# Antibody Substitutions at a Superoxide Dismutase Surface

The surface of superoxide dismutase covered by this antibody Fv combined a helical stretch rich in nonpolar side chains, portions of strands, and a largely polar loop. All structures and outcomes described here were computed, and none was measured.

Target sequence: MKLLCLDIPQPGASLEKYQPHMLDELRHTWQLYKDGIVRDIYFRQDRPGVVIIAECESVEAARQVLGEFPLAKAGLIGWDVIPLGAFHWEALFAPGNA

Starting Fv: VH: EVQLVQSGAEVKKPGSSVKVSCKASGGIFILSEYSWVRQAPGQGLEWMGAIIPNDGTANYAQKFQGRVTITADESTSTAYMELSSLRSEDTAVYYCARTFYTFYAFDYWGQGTLVTVSS VL: NFMLTQPHSVSESPGKTVTISCTRSSGSIGDQYVQWYQQRPGSAPTTVIYEDDERPSGVPDRFSGSIDSSSNSASLTISGLKTEDEADYYCQSYDINNRVYIFGGGTKLTVL

Modelled complex:
């Protein structure tokens, strides 16, 4: 299933505390991208953070995989995980609606 | 742990160009954004432009568009700022400063490079 | 681009409290984080507040930052003023629409 994943800064998180983990964070992201778990990733332009489109079996599986990110293991971020479904364009073309 | 070390002071004539270097040590050069900020004598801080080394794309303040070129050399972890067609009002201290990812905050500053433009 | 407006100068006695304002001209002050930099004469700027109200390691807790959405401004507050706090102070934010860094004009703090 596809999931929208948003990092959530935890109490006490700061730029200074992120810095020691950032290379390992990038390496972990790359591994998950190669494994097909991270399908898309973007840096937020409004605040520090990422937007991930993930492919996992379930919300629980996604939380477990995302929990292995270095920043998450350090207690600096949590994850908001939102399951996604296909947009139902076909409803526009049903008889009587189009 | 991150250090930004800039090239030494320069004296230039009007109409010439200056190129200032900023060598980064520690941290992750290609995951950072390097800005150039100048300060004329007795004046405030003025952002000139920035580069993200990993994609080589520079962005410039409109005031300096066409006169400033910002580049990076990944192999030496060095950012450069070149200002052309120098005038006396370009006399200033030029700082490099780093932003990590999209935090939009300068966490490390170079020591500054005095550029004096005089006839 | 928006502008950040600071008072040109402020002064106060040792041991007292001073507040330096930073007012945003258009858009909301809360749309992007505000940083504060201290610059002593002849030195490069150093960060004293980032992300509105966070202090880097080594910055005394008498330095604090705050946001006031009603006046569309940020503030740097320095309590228990010391003579070494005499410096220029700059606020900074980011204009996401134009992708540029914006500095306030700077405030000269004099400790009398």
């Amino acid at each position: 299933m596809k999931l929208l994943c948003l990092d959530i800064p935890q109490p006490g998180a700061s730029l200074e505390k992120y810095q020691p983990h950032m290379l390992d964070e990038l390496r972990h992201t790359w591994q998950l991208y190669k494994d097909g778990i991270v399908r898309d990733i973007y840096f937020r332009q409004d605040r520090p953070g990422v937007v991930i489109i993930a492919e996992c079996e379930s919300v629980e599986a996604a939380r477990q995989v995302l929990g292995e990110f270095p920043l998450a293991k350090a207690g600096l971020i949590g994850w908001d995980v939102i399951p996604l479904g296909a947009f139902h364009w076909e409803a526009l073309f049903a008889p009587g609606n189009a | 742990e991150v250090q930004l070390v800039q090239s030494g002071a320069e004296v230039k004539k009007p109409g010439s160009s200056v190129k200032v270097s900023c060598k980064a040590s520690g941290g992750i050069f290609i995951l950072s954004e390097y800005s150039w900020v100048r300060q004329a004598p007795g004046q405030g801080l003025e952002w000139m432009g920035a580069i993200i080394p990993n994609d080589g794309t520079a962005n410039y303040a409109q005031k300096f568009q066409g006169r400033v070129t910002i580049t990076a050399d990944e192999s030496t972890s060095t950012a450069y700022m070149e200002l052309s067609s120098l005038r006396s009002e370009d006399t200033a201290v030029y700082y490099c400063a780093r932003t990590f990812y999209t935090f939009y905050a300068f966490d490390y500053w170079g020591q500054g490079t005095l550029v004096t433009v005089s006839s | 681009n928006f502008m950040l407006t600071q008072p040109h100068s402020v002064s106060e006695s040792p041991g007292k409290t001073v507040t330096i304002s930073c007012t945003r001209s258009s858009g909301s002050i809360g749309d992007q984080y505000v940083q504060w930099y201290q610059q002593r004469p002849g030195s490069a700027p150093t960060t004293v507040i980032y992300e509105d109200d966070e202090r880097p390691s080594g910055v005394p807790d008498r330095f604090s930052g705050s946001i006031d959405s009603s006046s569309n401004s940020a503030s740097l507050t320095i309590s228990g003023l010391k003579t070494e706090d005499e410096a220029d102070y700059y606020c900074q934010s980011y204009d996401i629409n134009n992708r540029v860094y914006i500095f306030g004009g700077g405030t000269k703090l004099t400790v009398l």

Numbering is sequential along each chain and follows no antibody scheme. Antibody residues are marked heavy or light, and unmarked residues belong to the target. At the outset, heavy CDR-H1 lay against Met22, Leu23 and Leu26, while CDR-H3 reached from Leu15 and Gln19 to Phe43, Gln45 and Pro48. The light chain met Ser14, Glu16, Gln45 and Pro48. Each variant was made from, and compared with, the best design so far, called the parent.

## CDR-H3 and the helical face

The triple substitution heavy I52N/T102S/A105Y changed residues that had little hold on the target. Heavy Thr102 only grazed Phe43, Arg44, Gln45, Arg47 and Pro48, and heavy Ile52 and Ala105 made no consistent contact. Predicted affinity increased, and this variant became the parent.

Heavy Ser102 hydrogen-bonded to the Arg44 backbone and heavy Tyr105 rested on Leu15, while heavy Asn52 remained unengaged. Heavy Leu31 gained Met22 and heavy Tyr101 gained Tyr18 and Pro48, although light Tyr50 lost its bond to Ser14 and light Ile96 left Gln45. The new bond and added packing probably outweighed those losses, but no single substitution could be credited.

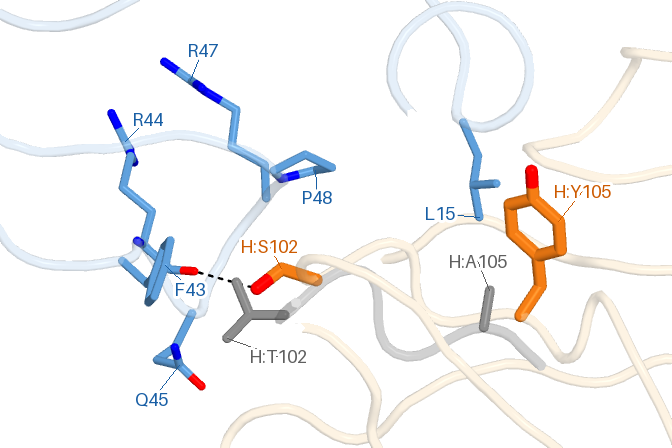
Heavy T102S/A105Y is shown with old side chains in gray, new ones in orange, and target Leu15, Phe43, Arg44, Gln45, Arg47 and Pro48 in blue. The close-ups each come from a single predicted structure, whose polar contacts are dashed; the text counts only contacts that most of the models share.

Heavy F100E put a carboxylate in place of a ring that lay against Leu15, Gln19 and Met22. The variant scored far below the parent. It could not be placed reliably on the target, so its contacts were unknown. Burying a charge against leucine and methionine is costly, which, with the loss of the ring, offered a likely explanation.

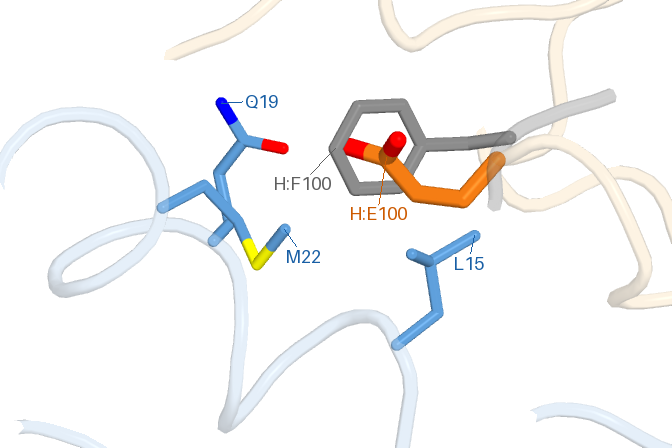
Heavy F100E is shown beside target Leu15, Gln19 and Met22.

Heavy R98K kept the positive charge of an arginine that hydrogen-bonded to Gln19. The substitution was computed to be unfavorable. Lysine found no lasting partner on the target, and new contacts of heavy Tyr101 with Val50 and light Ile96 with Gln45 did not compensate. The reach and geometry of the guanidinium group apparently mattered more than charge alone.

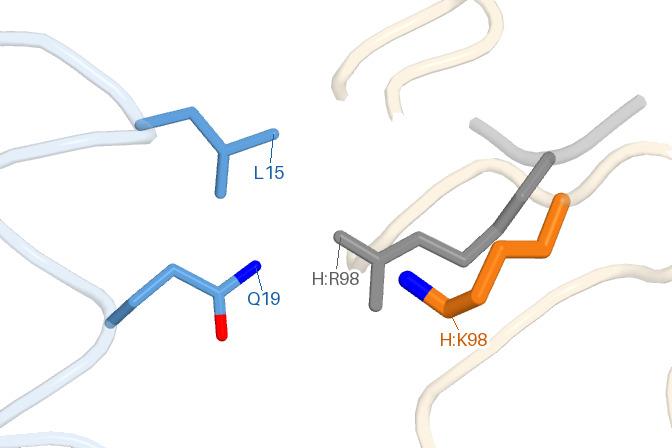
Heavy R98K is shown with target Leu15 and Gln19.

## Around CDR-L3, CDR-H1 and CDR-H2

Light I96H replaced a CDR-L3 side chain that touched Asp46. Predicted affinity was essentially unchanged, and the parent was retained. Histidine touched the same residue, suggesting that this contact did not require an aliphatic side chain.

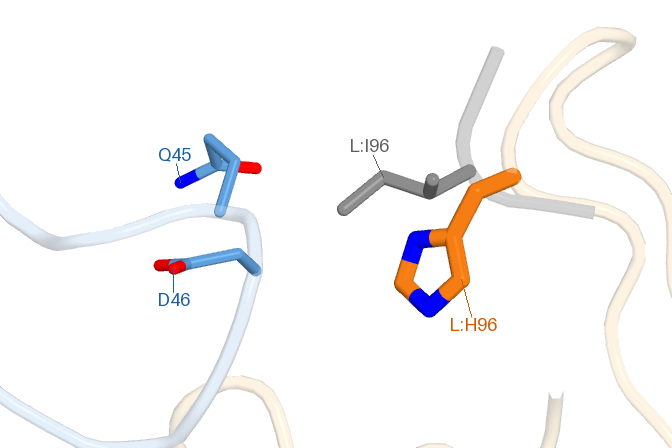
Light I96H is shown near target Gln45 and Asp46.

Heavy L31M/R98S/S102W altered the leucine that covered Met22, Leu26 and Phe43, the arginine bonded to Gln19, and the serine bonded to the Arg44 backbone. Together, these substitutions were predicted to diminish binding greatly. No dependable model of the complex emerged. Serine was probably too short to reach Gln19, and tryptophan may have crowded the target loop, but the effects could not be separated.

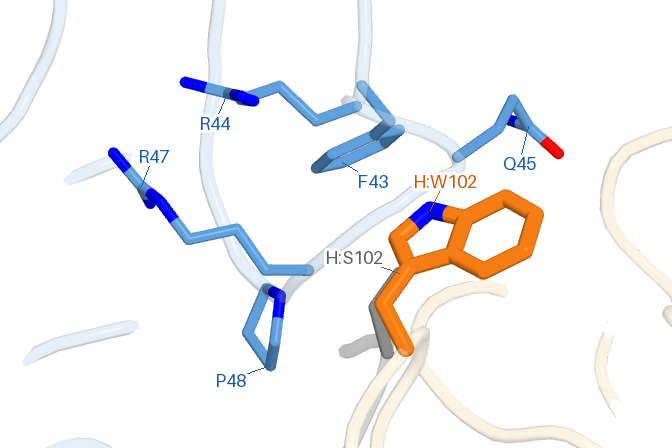
Heavy S102W is shown with target Phe43, Arg44, Gln45, Arg47 and Pro48.

Heavy I30R introduced a charge at a CDR-H1 position with no stable contact to the target. Predicted affinity decreased. Arginine made no such contact either, so the contacts did not explain the result.

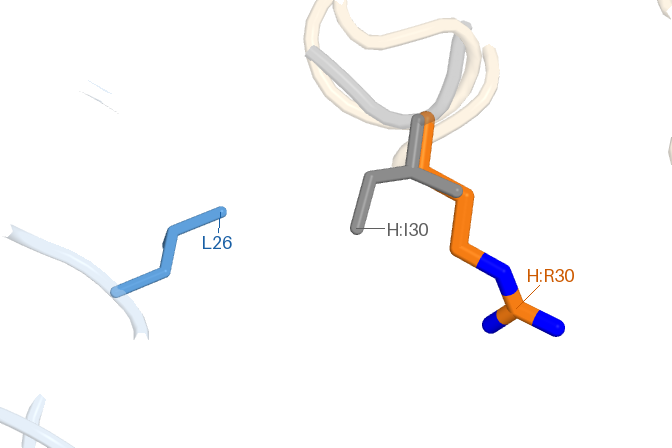
Heavy I30R is shown with target Leu26.

Heavy N54M exchanged a CDR-H2 asparagine, also without a regular partner on the target, for a longer, nonpolar residue. This variant scored above the parent and replaced it. Methionine reached Phe43, and the gain plausibly came from fitting its flexible thioether side chain against the aromatic ring.

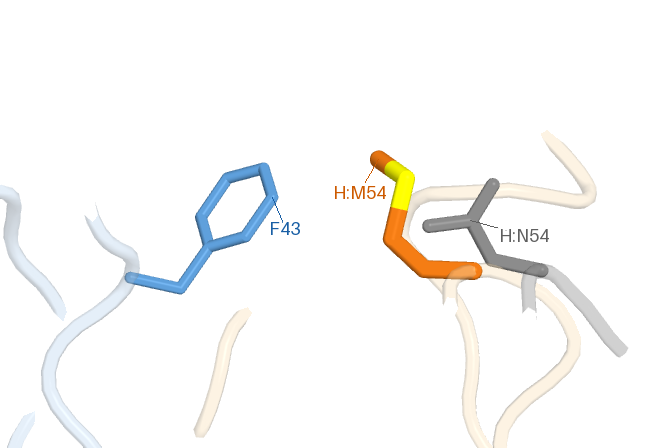
Heavy N54M is shown with target Phe43.

## The polar contacts of CDR-H3

Heavy S102R/Y104V was combined with light S57N. In the parent, heavy Ser102 and Tyr104 bonded to the backbones of Arg44 and Gln45, respectively, and light Ser57 held Glu16 through both backbone and side chain. The combination was expected to hurt binding. Heavy Arg102 bonded to Gln45 instead of Arg44, heavy Val104 fell out of contact, and light Asn57 kept only the backbone bond. Any of the lost hydrogen bonds could have contributed.

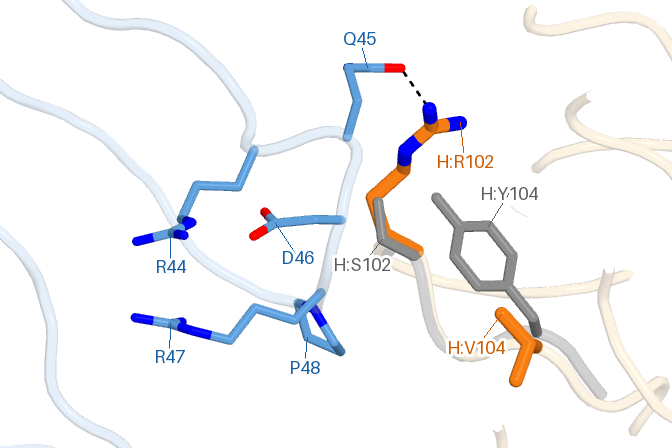
Heavy S102R/Y104V is shown along the target loop from Arg44 to Pro48.

Heavy S102N changed only the serine bonded to the Arg44 backbone. The variant scored below the parent, even though asparagine bonded to the backbones of Arg44, Arg47 and Gly49 and touched Pro48. Neighboring heavy Tyr101 lost Pro48 and Gly49, and light Ile96 moved from Asp46 to Gln45. The larger amide may have made its bonds at the expense of more valuable aromatic packing.

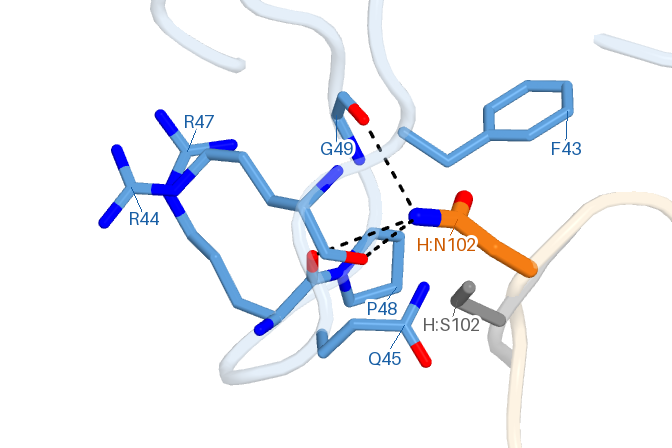
Heavy S102N is shown with target Phe43, Arg44, Gln45, Arg47, Pro48 and Gly49.

Heavy R98T placed a short, branched residue where arginine had bonded to Gln19. Predicted affinity decreased sharply. Threonine made no persistent contact with the target. As with lysine, the missing bond was a likely cause, and the larger penalty may have reflected the further loss of length and charge.

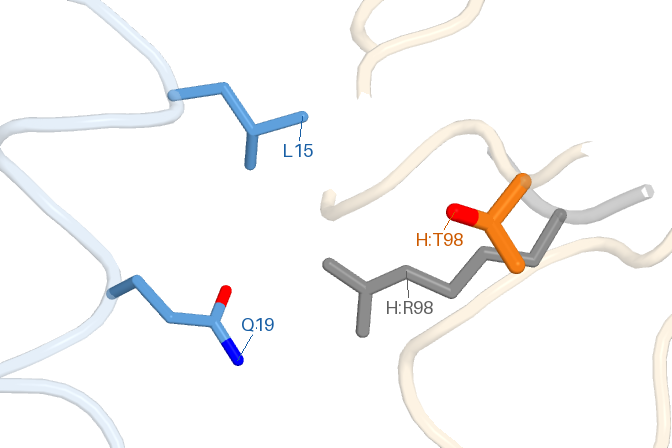
Heavy R98T is shown beside target Leu15 and Gln19.

Heavy S102G/Y104R/D107M replaced the residues bonded to the Arg44 and Gln45 backbones, along with an aspartate that rested on Leu15. The set was computed to be unfavorable, and the antibody shifted on the target. Heavy Arg104 bonded to Gln45, but heavy Gly102 merely brushed Pro48, as heavy Met107 did Leu15 and Glu16. Heavy Met54 lost Phe43, heavy Arg98 lost Gln19, and heavy Tyr101 lost Tyr18. This widespread loosening probably caused the decline, which could not be assigned to one substitution.

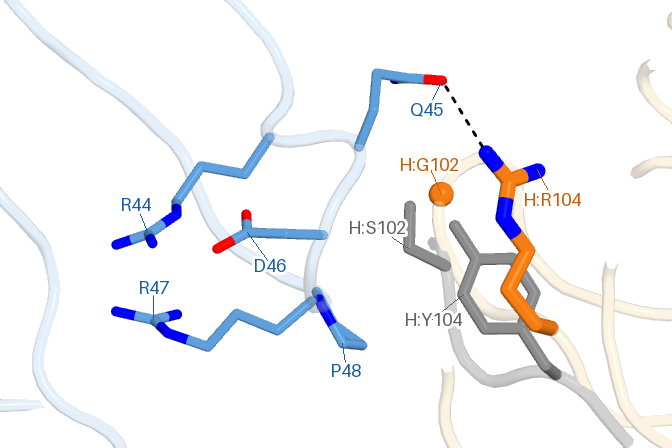
Heavy S102G/Y104R is shown with target residues Arg44 through Pro48.

## Aromatic and aliphatic side chains of the heavy chain

Heavy F103V removed a ring that spanned Ser14, Leu15, Tyr18 and Pro48. The substitution was predicted to diminish binding. Valine retained only Leu15 and Pro48. Heavy Tyr101 gave up its packing against Tyr18, Met22 and Gly49 while gaining a bond to the Gly49 backbone, and heavy Phe100 picked up Pro48. The neighbors seemed to rearrange around the smaller residue without making up for the ring.

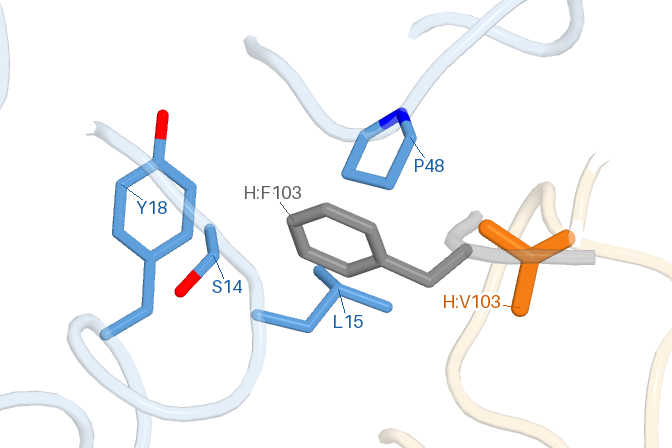
Heavy F103V is shown among target Ser14, Leu15, Tyr18 and Pro48.

Heavy I28L moved the branch point of a side chain lying against Met22 and Leu23. The variant scored about level with the parent and was not carried forward. Leucine kept both contacts, so nonpolar bulk appeared to matter more here than exact shape.

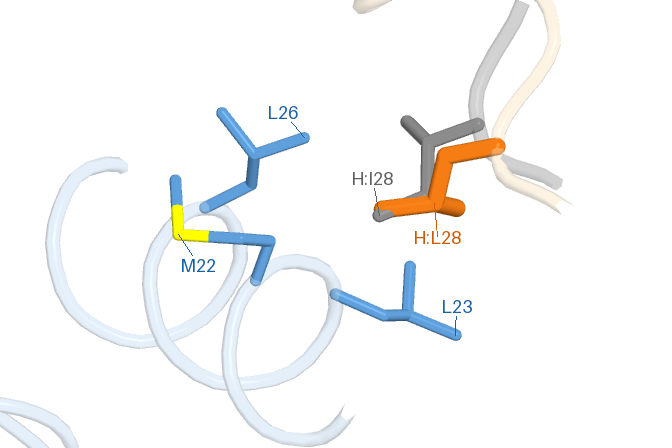
Heavy I28L is shown with target Met22, Leu23 and Leu26.

In heavy Y104I, an aliphatic residue replaced the tyrosine bonded to the Gln45 backbone. This was computed to be strongly unfavorable. Isoleucine did not engage the target, and heavy Tyr101 lost Pro48 and Gly49. Like valine earlier, it probably lacked both the length and the polar tip needed to hold the loop.

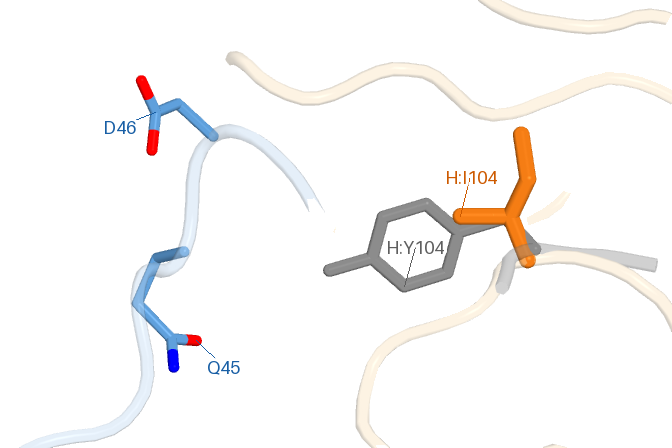
Heavy Y104I is shown near target Gln45 and Asp46.

In heavy Y104R, a charged residue replaced the same tyrosine at the Gln45 backbone. The substitution was predicted to boost binding, and the variant became the parent. Arginine preserved the backbone bond and added one to the Gln45 side chain, probably because it combined reach with several hydrogen-bond donors. The earlier decline with heavy S102G/Y104R/D107M therefore seemed to arise from the accompanying substitutions or from the combination.

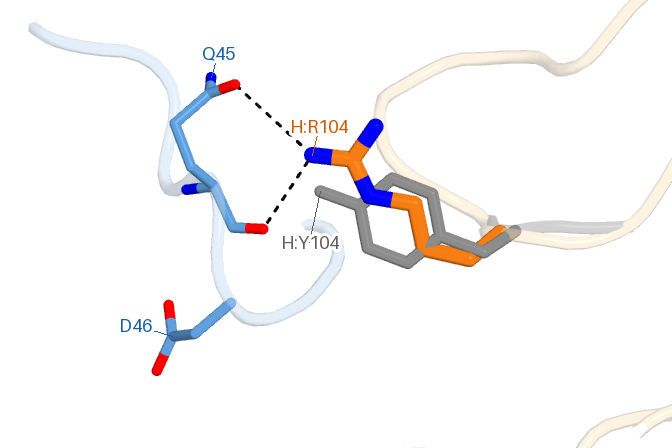
Heavy Y104R is shown near target Gln45 and Asp46.

Heavy Y105W enlarged the aromatic residue resting on Leu15. The change was expected to hurt binding severely. Tryptophan still met Leu15, but heavy Leu31 lost Phe43 and heavy Tyr101 lost Tyr18 and Pro48. Meanwhile, heavy Ser102 gained Phe43, light Ile96 gained Gln45, and light Gln32 bonded to the Gln45 backbone. The bulkier indole may have unsettled the surrounding packing by more than these contacts could repay.

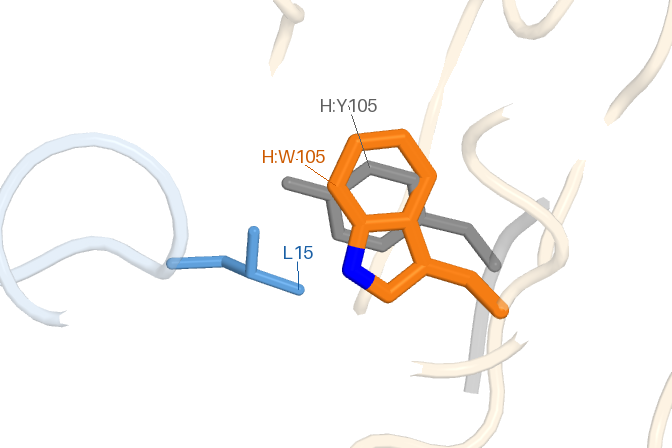
Heavy Y105W is shown with target Leu15.

## The interface as a whole

The best design carried heavy I52N/N54M/T102S/Y104R/A105Y with an unchanged light chain. It scored far above the starting Fv, and its interface was predicted with moderate confidence.

Final Fv: VH: EVQLVQSGAEVKKPGSSVKVSCKASGGIFILSEYSWVRQAPGQGLEWMGAINPMDGTANYAQKFQGRVTITADESTSTAYMELSSLRSEDTAVYYCARTFYSFRYFDYWGQGTLVTVSS VL: NFMLTQPHSVSESPGKTVTISCTRSSGSIGDQYVQWYQQRPGSAPTTVIYEDDERPSGVPDRFSGSIDSSSNSASLTISGLKTEDEADYYCQSYDINNRVYIFGGGTKLTVL

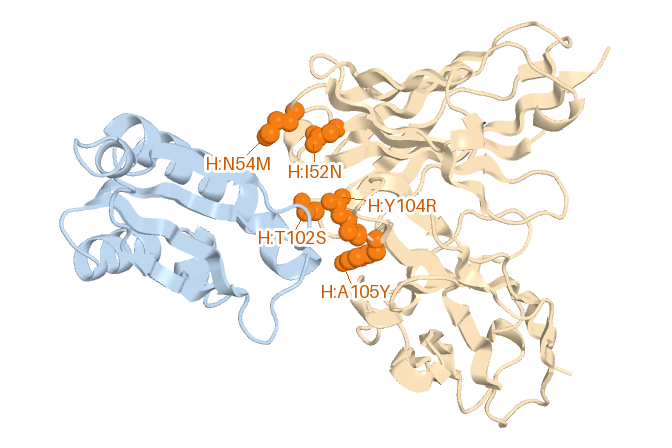
The whole final complex is shown with the target in pale blue, the antibody in pale orange, and side chains that differ from the start as orange spheres.

The predictions favored an interface carried mainly by CDR-H3. Aromatic rings at heavy positions 100, 101, 103 and 105 covered Leu15, Tyr18, Met22, Phe43 and Pro48. Nonpolar residues extended this patch: isoleucine or leucine at heavy 28, leucine at heavy 31, and methionine at heavy 54. The preferred polar partners were arginine at heavy 98 for Gln19, a small serine at heavy 102 for the Arg44 backbone, and a long hydrogen-bond donor at heavy 104, best of all arginine, for Gln45. Light Ser57 held Glu16, while light position 96 accepted isoleucine or histidine.

The predictions disfavored glutamate at heavy 100, valine at heavy 103, a branched aliphatic residue at heavy 104, tryptophan at heavy 105, arginine at heavy 30, and every tested replacement of heavy Arg98. They also argued for preserving the packing of heavy Tyr101, since variants that lost part of it scored below their parents even when they gained contacts elsewhere.